Designing an antibody Fv against a Porphyromonas flavodoxin-like protein

A lysine on one loop of the target meets the starting antibody in three ways: a salt bridge, a hydrogen bond and side-chain packing. The target is a flavodoxin-like fold domain-containing protein from Porphyromonas, and the site also takes in a glutamate-bearing loop and a helix dotted with glycines.

Target sequence: MKTLVVVGHPNLSKSKINRSWVEGLRPYEGEDLRIHILTDVVKADKSFDLASEQALLAQYDRIILQFPLYWYMVPGIMKEWMDTVWAEGWCYGDGGVHMEGKIIEVAVSCGAPDFVFDEKTPGNISLEKYMSFVIGSAGFVRAKAGGVFAFYGAGMPDVDSRIEKNVKDYIDFVTKK

Starting Fv: VH: QVQLQESGPGLVKPSETLSLTCTVSGFSRTSYVDHWVRQAPGKGLEWLGVIYGSGKKSYNTPFTSRLTISVDTSKNQFSLKLSSVTAADTAVYYCARDFFMVLLHWGQGTLVTVSS VL: EIVLTQSPDFQSVTPKEKVTITCRASQSVFWVLHWYQQKPDQSPKLLIKHADTLESGIPSRFSGSGSGTDFTLTINSLEAEDAATYYCQQSYSLLETFGQGTKLEIK

In silico complex, binder last:
Amino acid sequence: MKTLVVVGHPNLSKSKINRSWVEGLRPYEGEDLRIHILTDVVKADKSFDLASEQALLAQYDRIILQFPLYWYMVPGIMKEWMDTVWAEGWCYGDGGVHMEGKIIEVAVSCGAPDFVFDEKTPGNISLEKYMSFVIGSAGFVRAKAGGVFAFYGAGMPDVDSRIEKNVKDYIDFVTKK
Amino acid sequence: QVQLQESGPGLVKPSETLSLTCTVSGFSRTSYVDHWVRQAPGKGLEWLGVIYGSGKKSYNTPFTSRLTISVDTSKNQFSLKLSSVTAADTAVYYCARDFFMVLLHWGQGTLVTVSS
Amino acid sequence: EIVLTQSPDFQSVTPKEKVTITCRASQSVFWVLHWYQQKPDQSPKLLIKHADTLESGIPSRFSGSGSGTDFTLTINSLEAEDAATYYCQQSYSLLETFGQGTKLEIK
Repeated sequence: MKTLVVVGHPNLSKSKINRSWVEGLRPYEGEDLRIHILTDVVKADKSFDLASEQALLAQYDRIILQFPLYWYMVPGIMKEWMDTVWAEGWCYGDGGVHMEGKIIEVAVSCGAPDFVFDEKTPGNISLEKYMSFVIGSAGFVRAKAGGVFAFYGAGMPDVDSRIEKNVKDYIDFVTKK
Repeated sequence: QVQLQESGPGLVKPSETLSLTCTVSGFSRTSYVDHWVRQAPGKGLEWLGVIYGSGKKSYNTPFTSRLTISVDTSKNQFSLKLSSVTAADTAVYYCARDFFMVLLHWGQGTLVTVSS
Repeated sequence: EIVLTQSPDFQSVTPKEKVTITCRASQSVFWVLHWYQQKPDQSPKLLIKHADTLESGIPSRFSGSGSGTDFTLTINSLEAEDAATYYCQQSYSLLETFGQGTKLEIK
């Protein structure tokens, strides 16, 4: 299964978690895994080369949207990429078949600790429910919604002690043994 | 609104190929995701596979060597061929149309008996 | 392959009772799990989509709940017409699967 990891962090070099995820995956890049960093390909006017992005997406069976959680959703750079690259006539509408049967998954880092998302506490909403936009988006383009991988508590004092284990788990998630 | 109907021979000899067609009608006109599901007598539902408008396919693991699903968009039809059948392939065969990952529209089903 | 295990396999029920059917997945399917009703000699009919969303035209006595690996279909105040076999189905994986079915009969 060919996997594309699309990284939507607006400032990857300053990210502890998203950068560590990318660095952990680099040894595994090859025929079946590619890392695609949106800040490397966005134009000065904040647009994307649609033909290039669509040609890339078409080669992969599994798309992992990797990003930090901003306002309970994707960062603006990833939103712009989705809004413009996932276009009528390409993934939906007449002739729009190019996302069919792909698996769309999420890898999300959260500043807040995991107990903020624990639904055992009345009024909390799980991270998976915040990521439900994947079900709607995948359904619309006739793809599959996959899993949600997470790092919780990126803003907490103990963050550095948890990175190594989480990166190992992320590699397993991406490479799916 | 959307209607599916299975058609094909109700009797197939062992070792031969089971061939069915699903005809779709109604007001739906966009690219589609279509499935085959079967049910042996007195047994549960068994998913066979899916075909997308692009021609992409996915088959349940036991059937990967014997199953072919195809689409004819000009006739609003999709088809199933299952080769080298045995009595274990005797079942009611359903076609179904997917909407947002759910099998929303089902055909009436057609019984195919594998017998000499 | 994601195995779905339903419980019970069979239940004899009295009208107006509350009936609970469970579906356990061998791994998380998040909420991409659906429930179908099948009456004798009929094709399956969608009841509940995405764990908890009632399909249009289905009576409100039906409800679904759960996420991840554990799911429940509930029939509040069973009616005689609800005698049928009930299947859970996951479409999270490229290889979709059904549970083995739960048959409800009226006492």

The lysine is target K144, and the glutamate is target E100. Numbering runs sequentially along each chain rather than following an antibody scheme. All structures and binding outcomes here are computational estimates, and none has been measured. Each design is compared with its parent, the best design so far.

Design 1. Problem: Heavy-chain Y52 rests against target E100 and G101, heavy-chain S54 touches target V97 and hydrogen-bonds to E100, and the light-chain S91 backbone bonds to target K144. What is the expected outcome of heavy-chain Y52F and S54I with light-chain S91G? Solution: Probably greatly diminished binding. No reliable pose emerges. One possible cost is the loss of the S54 hydroxyl, a natural partner for a glutamate.

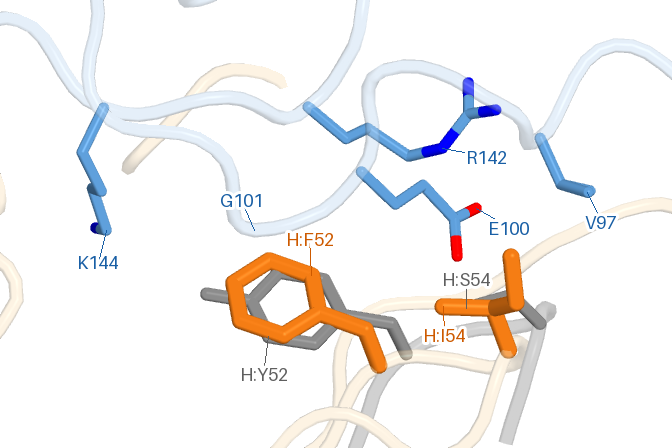
Heavy-chain Y52F and S54I, with old side chains gray and new ones orange, near target V97, E100 and G101 in blue. These views use one predicted model apiece and draw its polar contacts as dashes; the text goes by what most predictions agree on, which may be fewer bonds.

Design 2. Problem: Heavy-chain S31 hydrogen-bonds to target E100, and light-chain W31 lies against target E128 and I135. Would heavy-chain S31R with light-chain W31D outcompete the parent? Solution: No, it is predicted to lose heavily, and its placement is uncertain. Arginine near target R142 and aspartate near target E128 could each meet repulsion in the parent's arrangement.

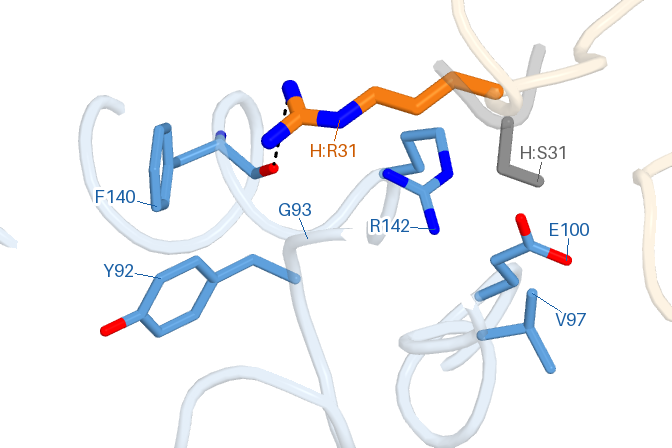
Heavy-chain S31R with target V97, E100 and R142.

Design 3. Problem: Heavy-chain Y52 covers target E100 and G101, while light-chain E96 forms the salt bridge with target K144. Where does heavy-chain Y52T with light-chain E96D land relative to the parent? Solution: Far below it in predicted binding, with no dependable structure. Threonine may cover the loop poorly, and the shorter aspartate may not reach the lysine.

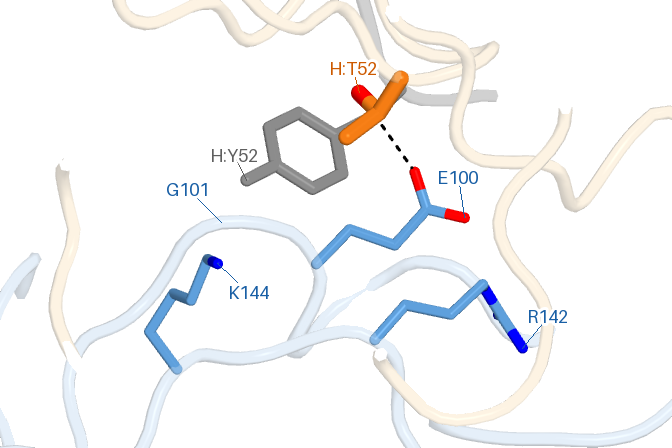
Heavy-chain Y52T with target E100, G101 and R142.

Design 4. Problem: Heavy-chain F100 sits on target G136, G139 and F140. Light-chain W31 contacts target E128 and I135, and light-chain H50 grazes I135. Should heavy-chain F100H with light-chain W31K and H50I be avoided? Solution: Yes, predicted binding drops sharply. The model settles on no pose, but replacing two large aromatics with more polar residues plausibly weakens packing along the helix.

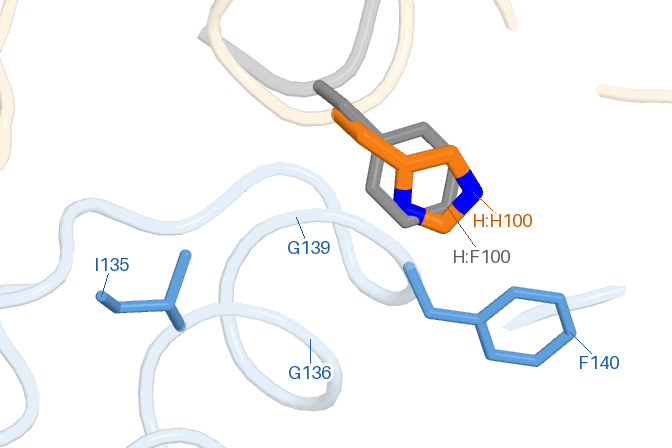
Heavy-chain F100H with target I135, G136, G139 and F140.

Design 5. Problem: Heavy-chain S31 bonds to target E100, light-chain W31 meets target E128 and I135, and light-chain Y92 lies on target G146. What is the expected outcome of heavy-chain S31R with light-chain W31D and Y92L? Solution: Probably unchanged binding, so the parent stays. Heavy-chain R31 touches target V97 and R142 despite the like charges, and light-chain D31 only skims target I135. Light-chain L92 nestles against target A145, and their backbones hydrogen-bond. Y92L alone separates this from design 2, so it accounts for the recovery, perhaps through that bond.

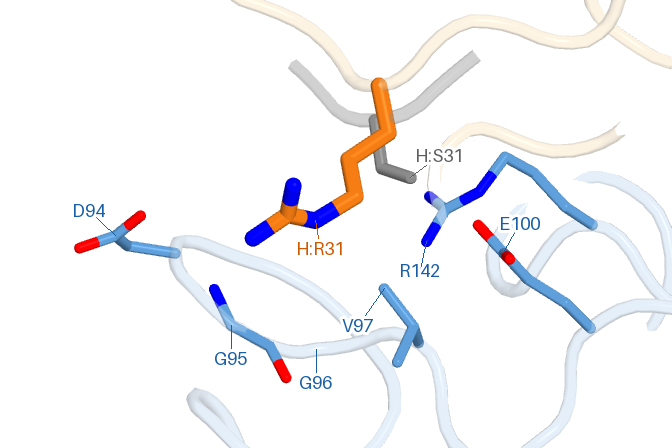
Heavy-chain S31R with target D94, V97, E100 and R142.

Design 6. Problem: Heavy-chain R29 has no consistent target contact, heavy-chain S31 bonds to target E100, and light-chain W31 touches target E128 and I135. Would heavy-chain R29V and S31K with light-chain W31D outcompete the parent? Solution: No, it is expected to lose by a wide margin, with no trustworthy pose. It resembles design 2 and may suffer similarly without Y92L to compensate.

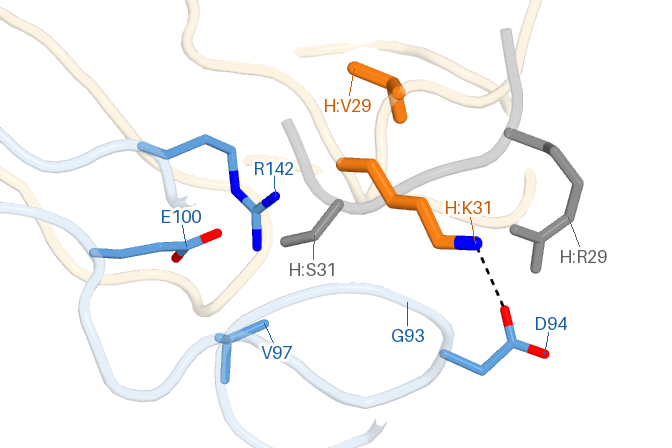
Heavy-chain S31K and R29V with target V97, E100 and R142.

Design 7. Problem: Heavy-chain S54 touches target V97 and bonds to E100, while light-chain L94 leans on target I103 and K144. Where does heavy-chain S54L with light-chain L94W land? Solution: Far below the parent in predicted binding, and its contacts cannot be assigned. As in design 1, a hydrocarbon replaces the serine hydroxyl, which may be costly. Tryptophan could also be too bulky.

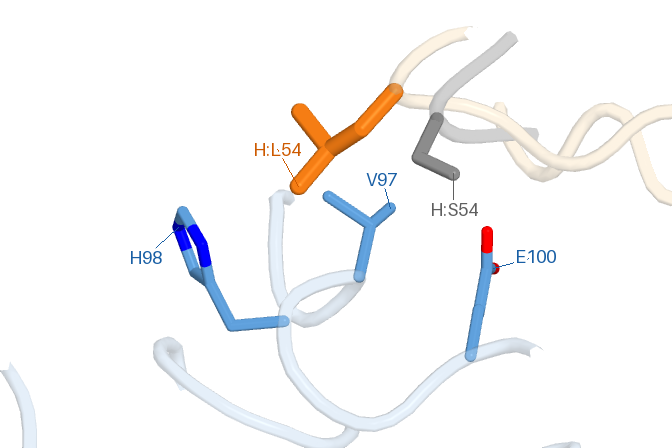
Heavy-chain S54L with target V97, H98 and E100.

Design 8. Problem: Heavy-chain S31 in CDR-H1 bonds to target E100, and light-chain L94 in CDR-L3 contacts target I103 and K144. Should heavy-chain S31P with light-chain L94F be avoided? Solution: No, it boosts predicted binding and becomes the parent. The proline fits against target V97 and R142, and the phenylalanine against target M1 and I103. This packing seems to outweigh the lost hydrogen bond, though neither change can be credited alone.

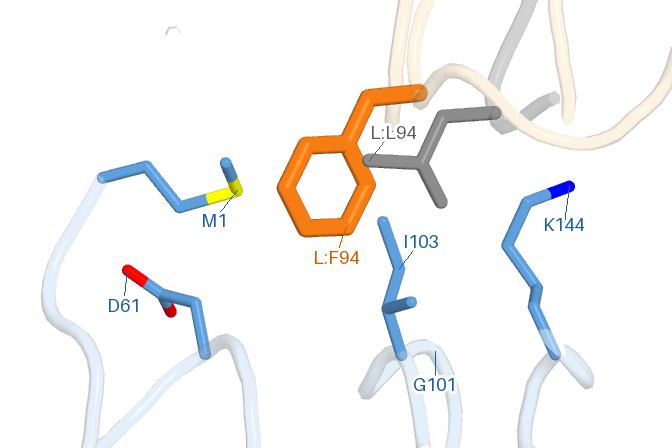
Light-chain L94F with target M1, I103 and K144.

Design 9. Problem: Heavy-chain Y52 covers target E100 and G101, and heavy-chain F100 covers target G136, G139 and F140. Light-chain Y92 touches target G146 and now hydrogen-bonds to target E105. What is the expected outcome of heavy-chain Y52A and F100I with light-chain Y92S? Solution: Probably much weaker binding, and no clear pose results. Each change removes a ring from a target glycine, whose exposed backbone likely suits a flat partner.

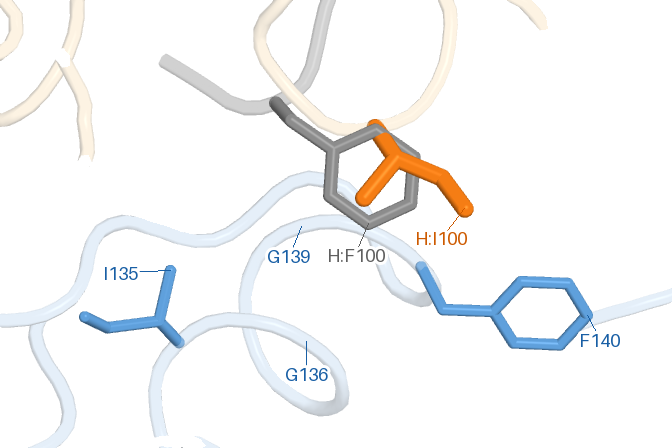
Heavy-chain F100I with target I135, G136, G139 and F140.

Design 10. Problem: Heavy-chain F100 lies on target G136, G139 and F140, and light-chain F30 on target G147, V148 and F173. Would heavy-chain F100I with light-chain F30Y outcompete the parent? Solution: No, it is predicted to lose. The isoleucine meets target I135 and G139, and the tyrosine target G146 and G147. The light chain also loses its bond to target E105 and its contact with M1. Reduced nonpolar packing is a plausible cause.

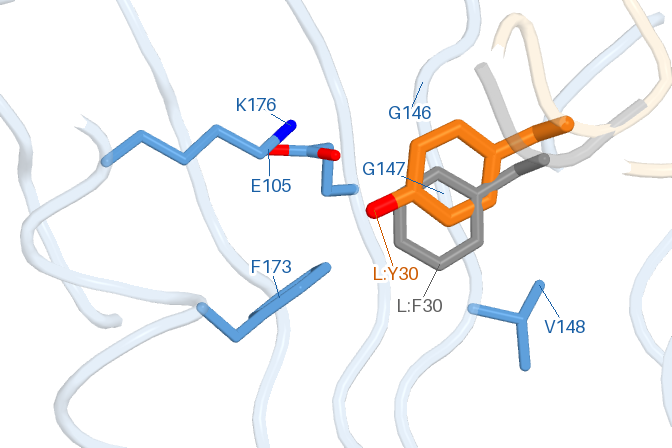
Light-chain F30Y with target G146, G147, V148 and F173.

Design 11. Problem: Light-chain S28 has no lasting contact, light-chain F30 touches target G147, V148 and F173, and light-chain Y92 engages target E105 and G146. Where does the light-chain S28T, F30N and Y92R design land? Solution: Below the parent in predicted binding. The threonine gains no contact, the asparagine only brushes target E128 and G146, and the arginine keeps G146 but lacks the E105 bond. Uncovering the hydrophobic patch around target V148 probably contributes.

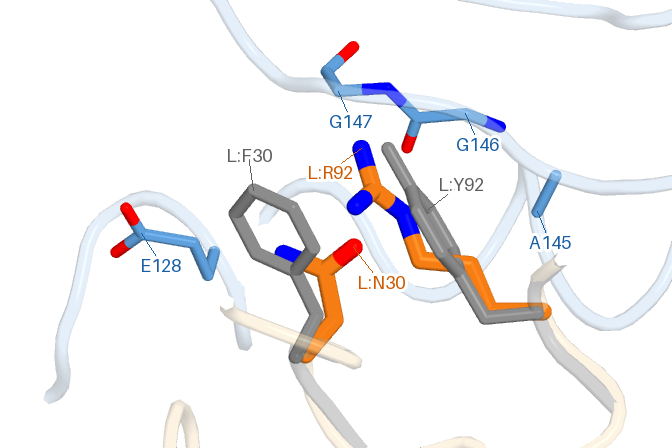
Light-chain Y92R and F30N with target E128, G146 and G147, the parent overlaid on the new pose.

Design 12. Problem: Heavy-chain P31 touches target V97 and R142, heavy-chain V33 also meets R142, and light-chain Y92 engages target E105 and G146. Should heavy-chain P31L and V33P with light-chain Y92F be avoided? Solution: Yes, predicted binding falls steeply, leaving the pose unresolved. Moving the proline may reshape CDR-H1, and phenylalanine has no hydroxyl to offer target E105.

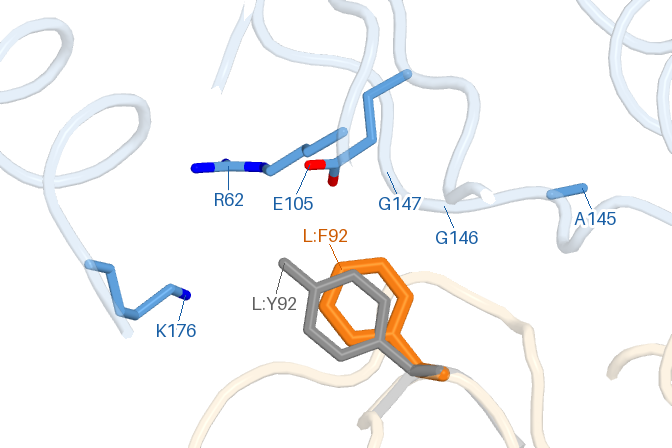
Light-chain Y92F with target E105, A145 and G146, the variant overlaid on the parent's pose.

Design 13. Problem: The heavy-chain G53 backbone bonds to target E100. Light-chain F30 contacts target G147, V148 and F173, and light-chain Y92 contacts target E105 and G146. What is the expected outcome of heavy-chain G53P with light-chain F30W and Y92V? Solution: Probably greatly improved binding, and this becomes the parent. The pose shifts. The tryptophan spreads across target E128, M131, V134, I135 and V148 and hydrogen-bonds to the G146 backbone, a setting that seems to suit indole's broad face and NH group. The valine pairs backbones with target A145, as leucine does in design 5, and the proline rests on target E100 and R142. The three changes share the credit.

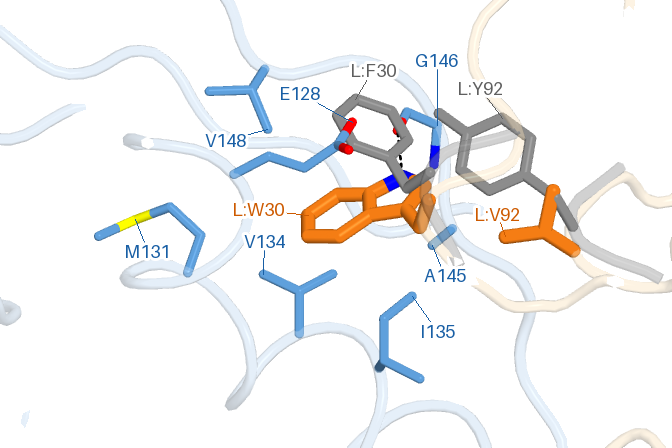
Light-chain F30W and Y92V with target M131, I135, A145, G146 and V148, the previous parent overlaid on the new pose.

Design 14. Problem: Heavy-chain S54 touches target V97 and bonds to E100. Light-chain S28 now hydrogen-bonds to target E128, and the light-chain S91 backbone to target K144. Would heavy-chain S54Y with light-chain S28K and S91E outcompete the parent? Solution: No, it is predicted to lose badly, with no credible pose. Replacing three small serines with larger residues may crowd the interface and break their hydrogen bonds.

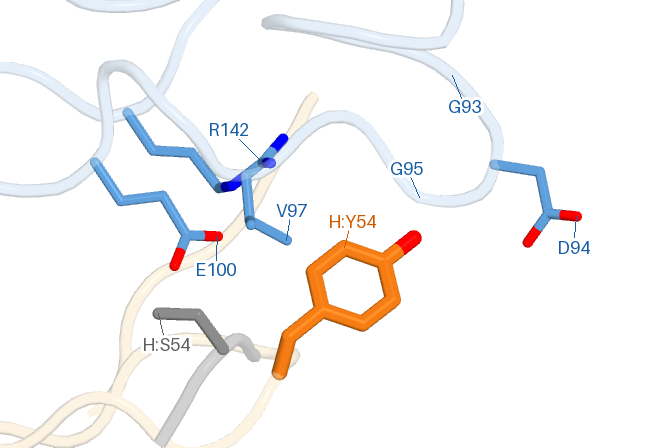
Heavy-chain S54Y with target V97, E100 and R142.

Design 15. Problem: Heavy-chain Y32 and G55 make no stable target contact, and light-chain S91 bonds through its backbone to target K144. Where does heavy-chain Y32D and G55R with light-chain S91G land? Solution: On par in predicted binding, so the parent stays. Neither new heavy-chain residue engages the target. The glycine keeps the bond to K144, which suggests that the serine side chain is dispensable here.

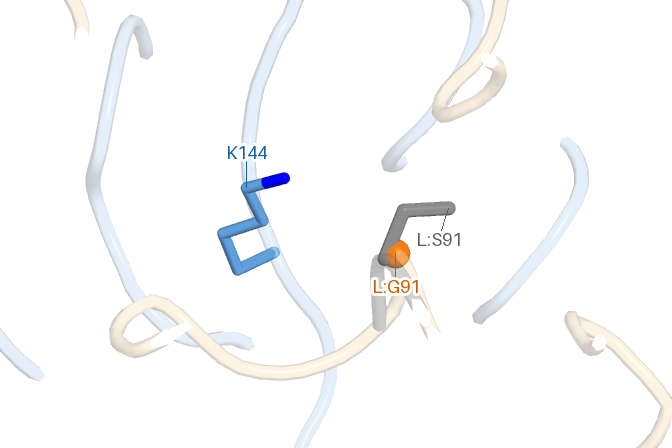
Light-chain S91G with target K144.

Design 16. Problem: Heavy-chain P31 touches target R142, and heavy-chain M101 touches target A138 and G139. Light-chain W30 spans the target helix and V148 and bonds to target G146. Should heavy-chain P31N and M101W with light-chain W30M be avoided? Solution: Yes, predicted binding drops a long way. Heavy-chain W101 adds target I135, A145 and a bond to the A143 backbone. However, heavy-chain N31 merely grazes target F140 and R142, and light-chain M30 lacks target M131, V134, V148 and the G146 bond. These losses may dominate, or the bulkier W101 may itself disturb the fit.

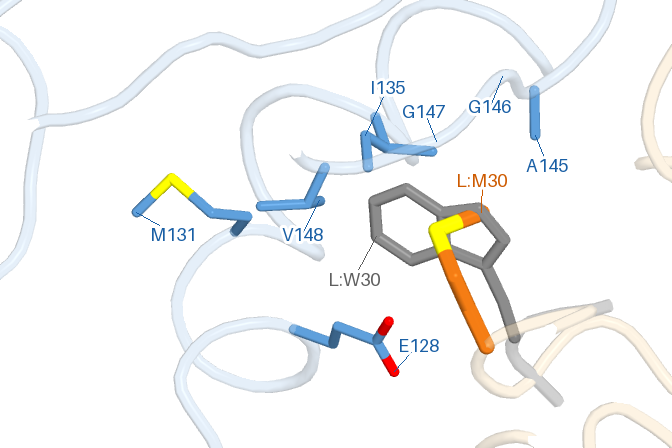
Light-chain W30M with target E128, M131, I135, G146 and V148.

The best overall is design 13, predicted to bind far better than the start, with a confidently modelled interface. It carries heavy-chain S31P and G53P and light-chain F30W, Y92V and L94F.

Final Fv: VH: QVQLQESGPGLVKPSETLSLTCTVSGFSRTPYVDHWVRQAPGKGLEWLGVIYPSGKKSYNTPFTSRLTISVDTSKNQFSLKLSSVTAADTAVYYCARDFFMVLLHWGQGTLVTVSS VL: EIVLTQSPDFQSVTPKEKVTITCRASQSVWWVLHWYQQKPDQSPKLLIKHADTLESGIPSRFSGSGSGTDFTLTINSLEAEDAATYYCQQSVSFLETFGQGTKLEIK

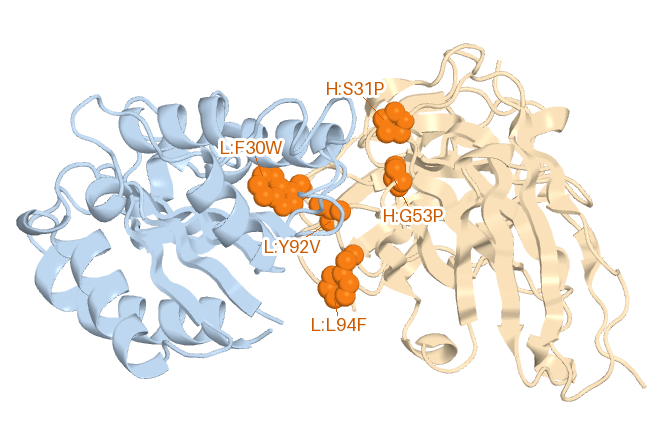
The final complex, with the target pale blue, the binder pale orange and side chains that differ from the start as orange spheres.

Because the changes come in groups, most preferences at single positions are inferences. On the light chain, the predictions favor tryptophan at 30 to bridge the target helix and V148, and phenylalanine at 94 against target M1 and I103. They favor valine or leucine at light-chain 92, where the backbone can pair with target A145. Target K144 is held by light-chain E96 and the backbone of a small residue at light-chain 91.

On the heavy chain, the predictions favor prolines at 31 and 53 beside target R142, tyrosine at 52 and serine at 54 at target E100, and phenylalanine at 100 with methionine at 101 over the helix glycines. They disfavor combinations that put a bulky residue at heavy-chain 54 or strip the large aromatic from heavy-chain 52, heavy-chain 100 or light-chain 30. Designs that place a charge at position 31 of either chain at best match their parent in predicted binding.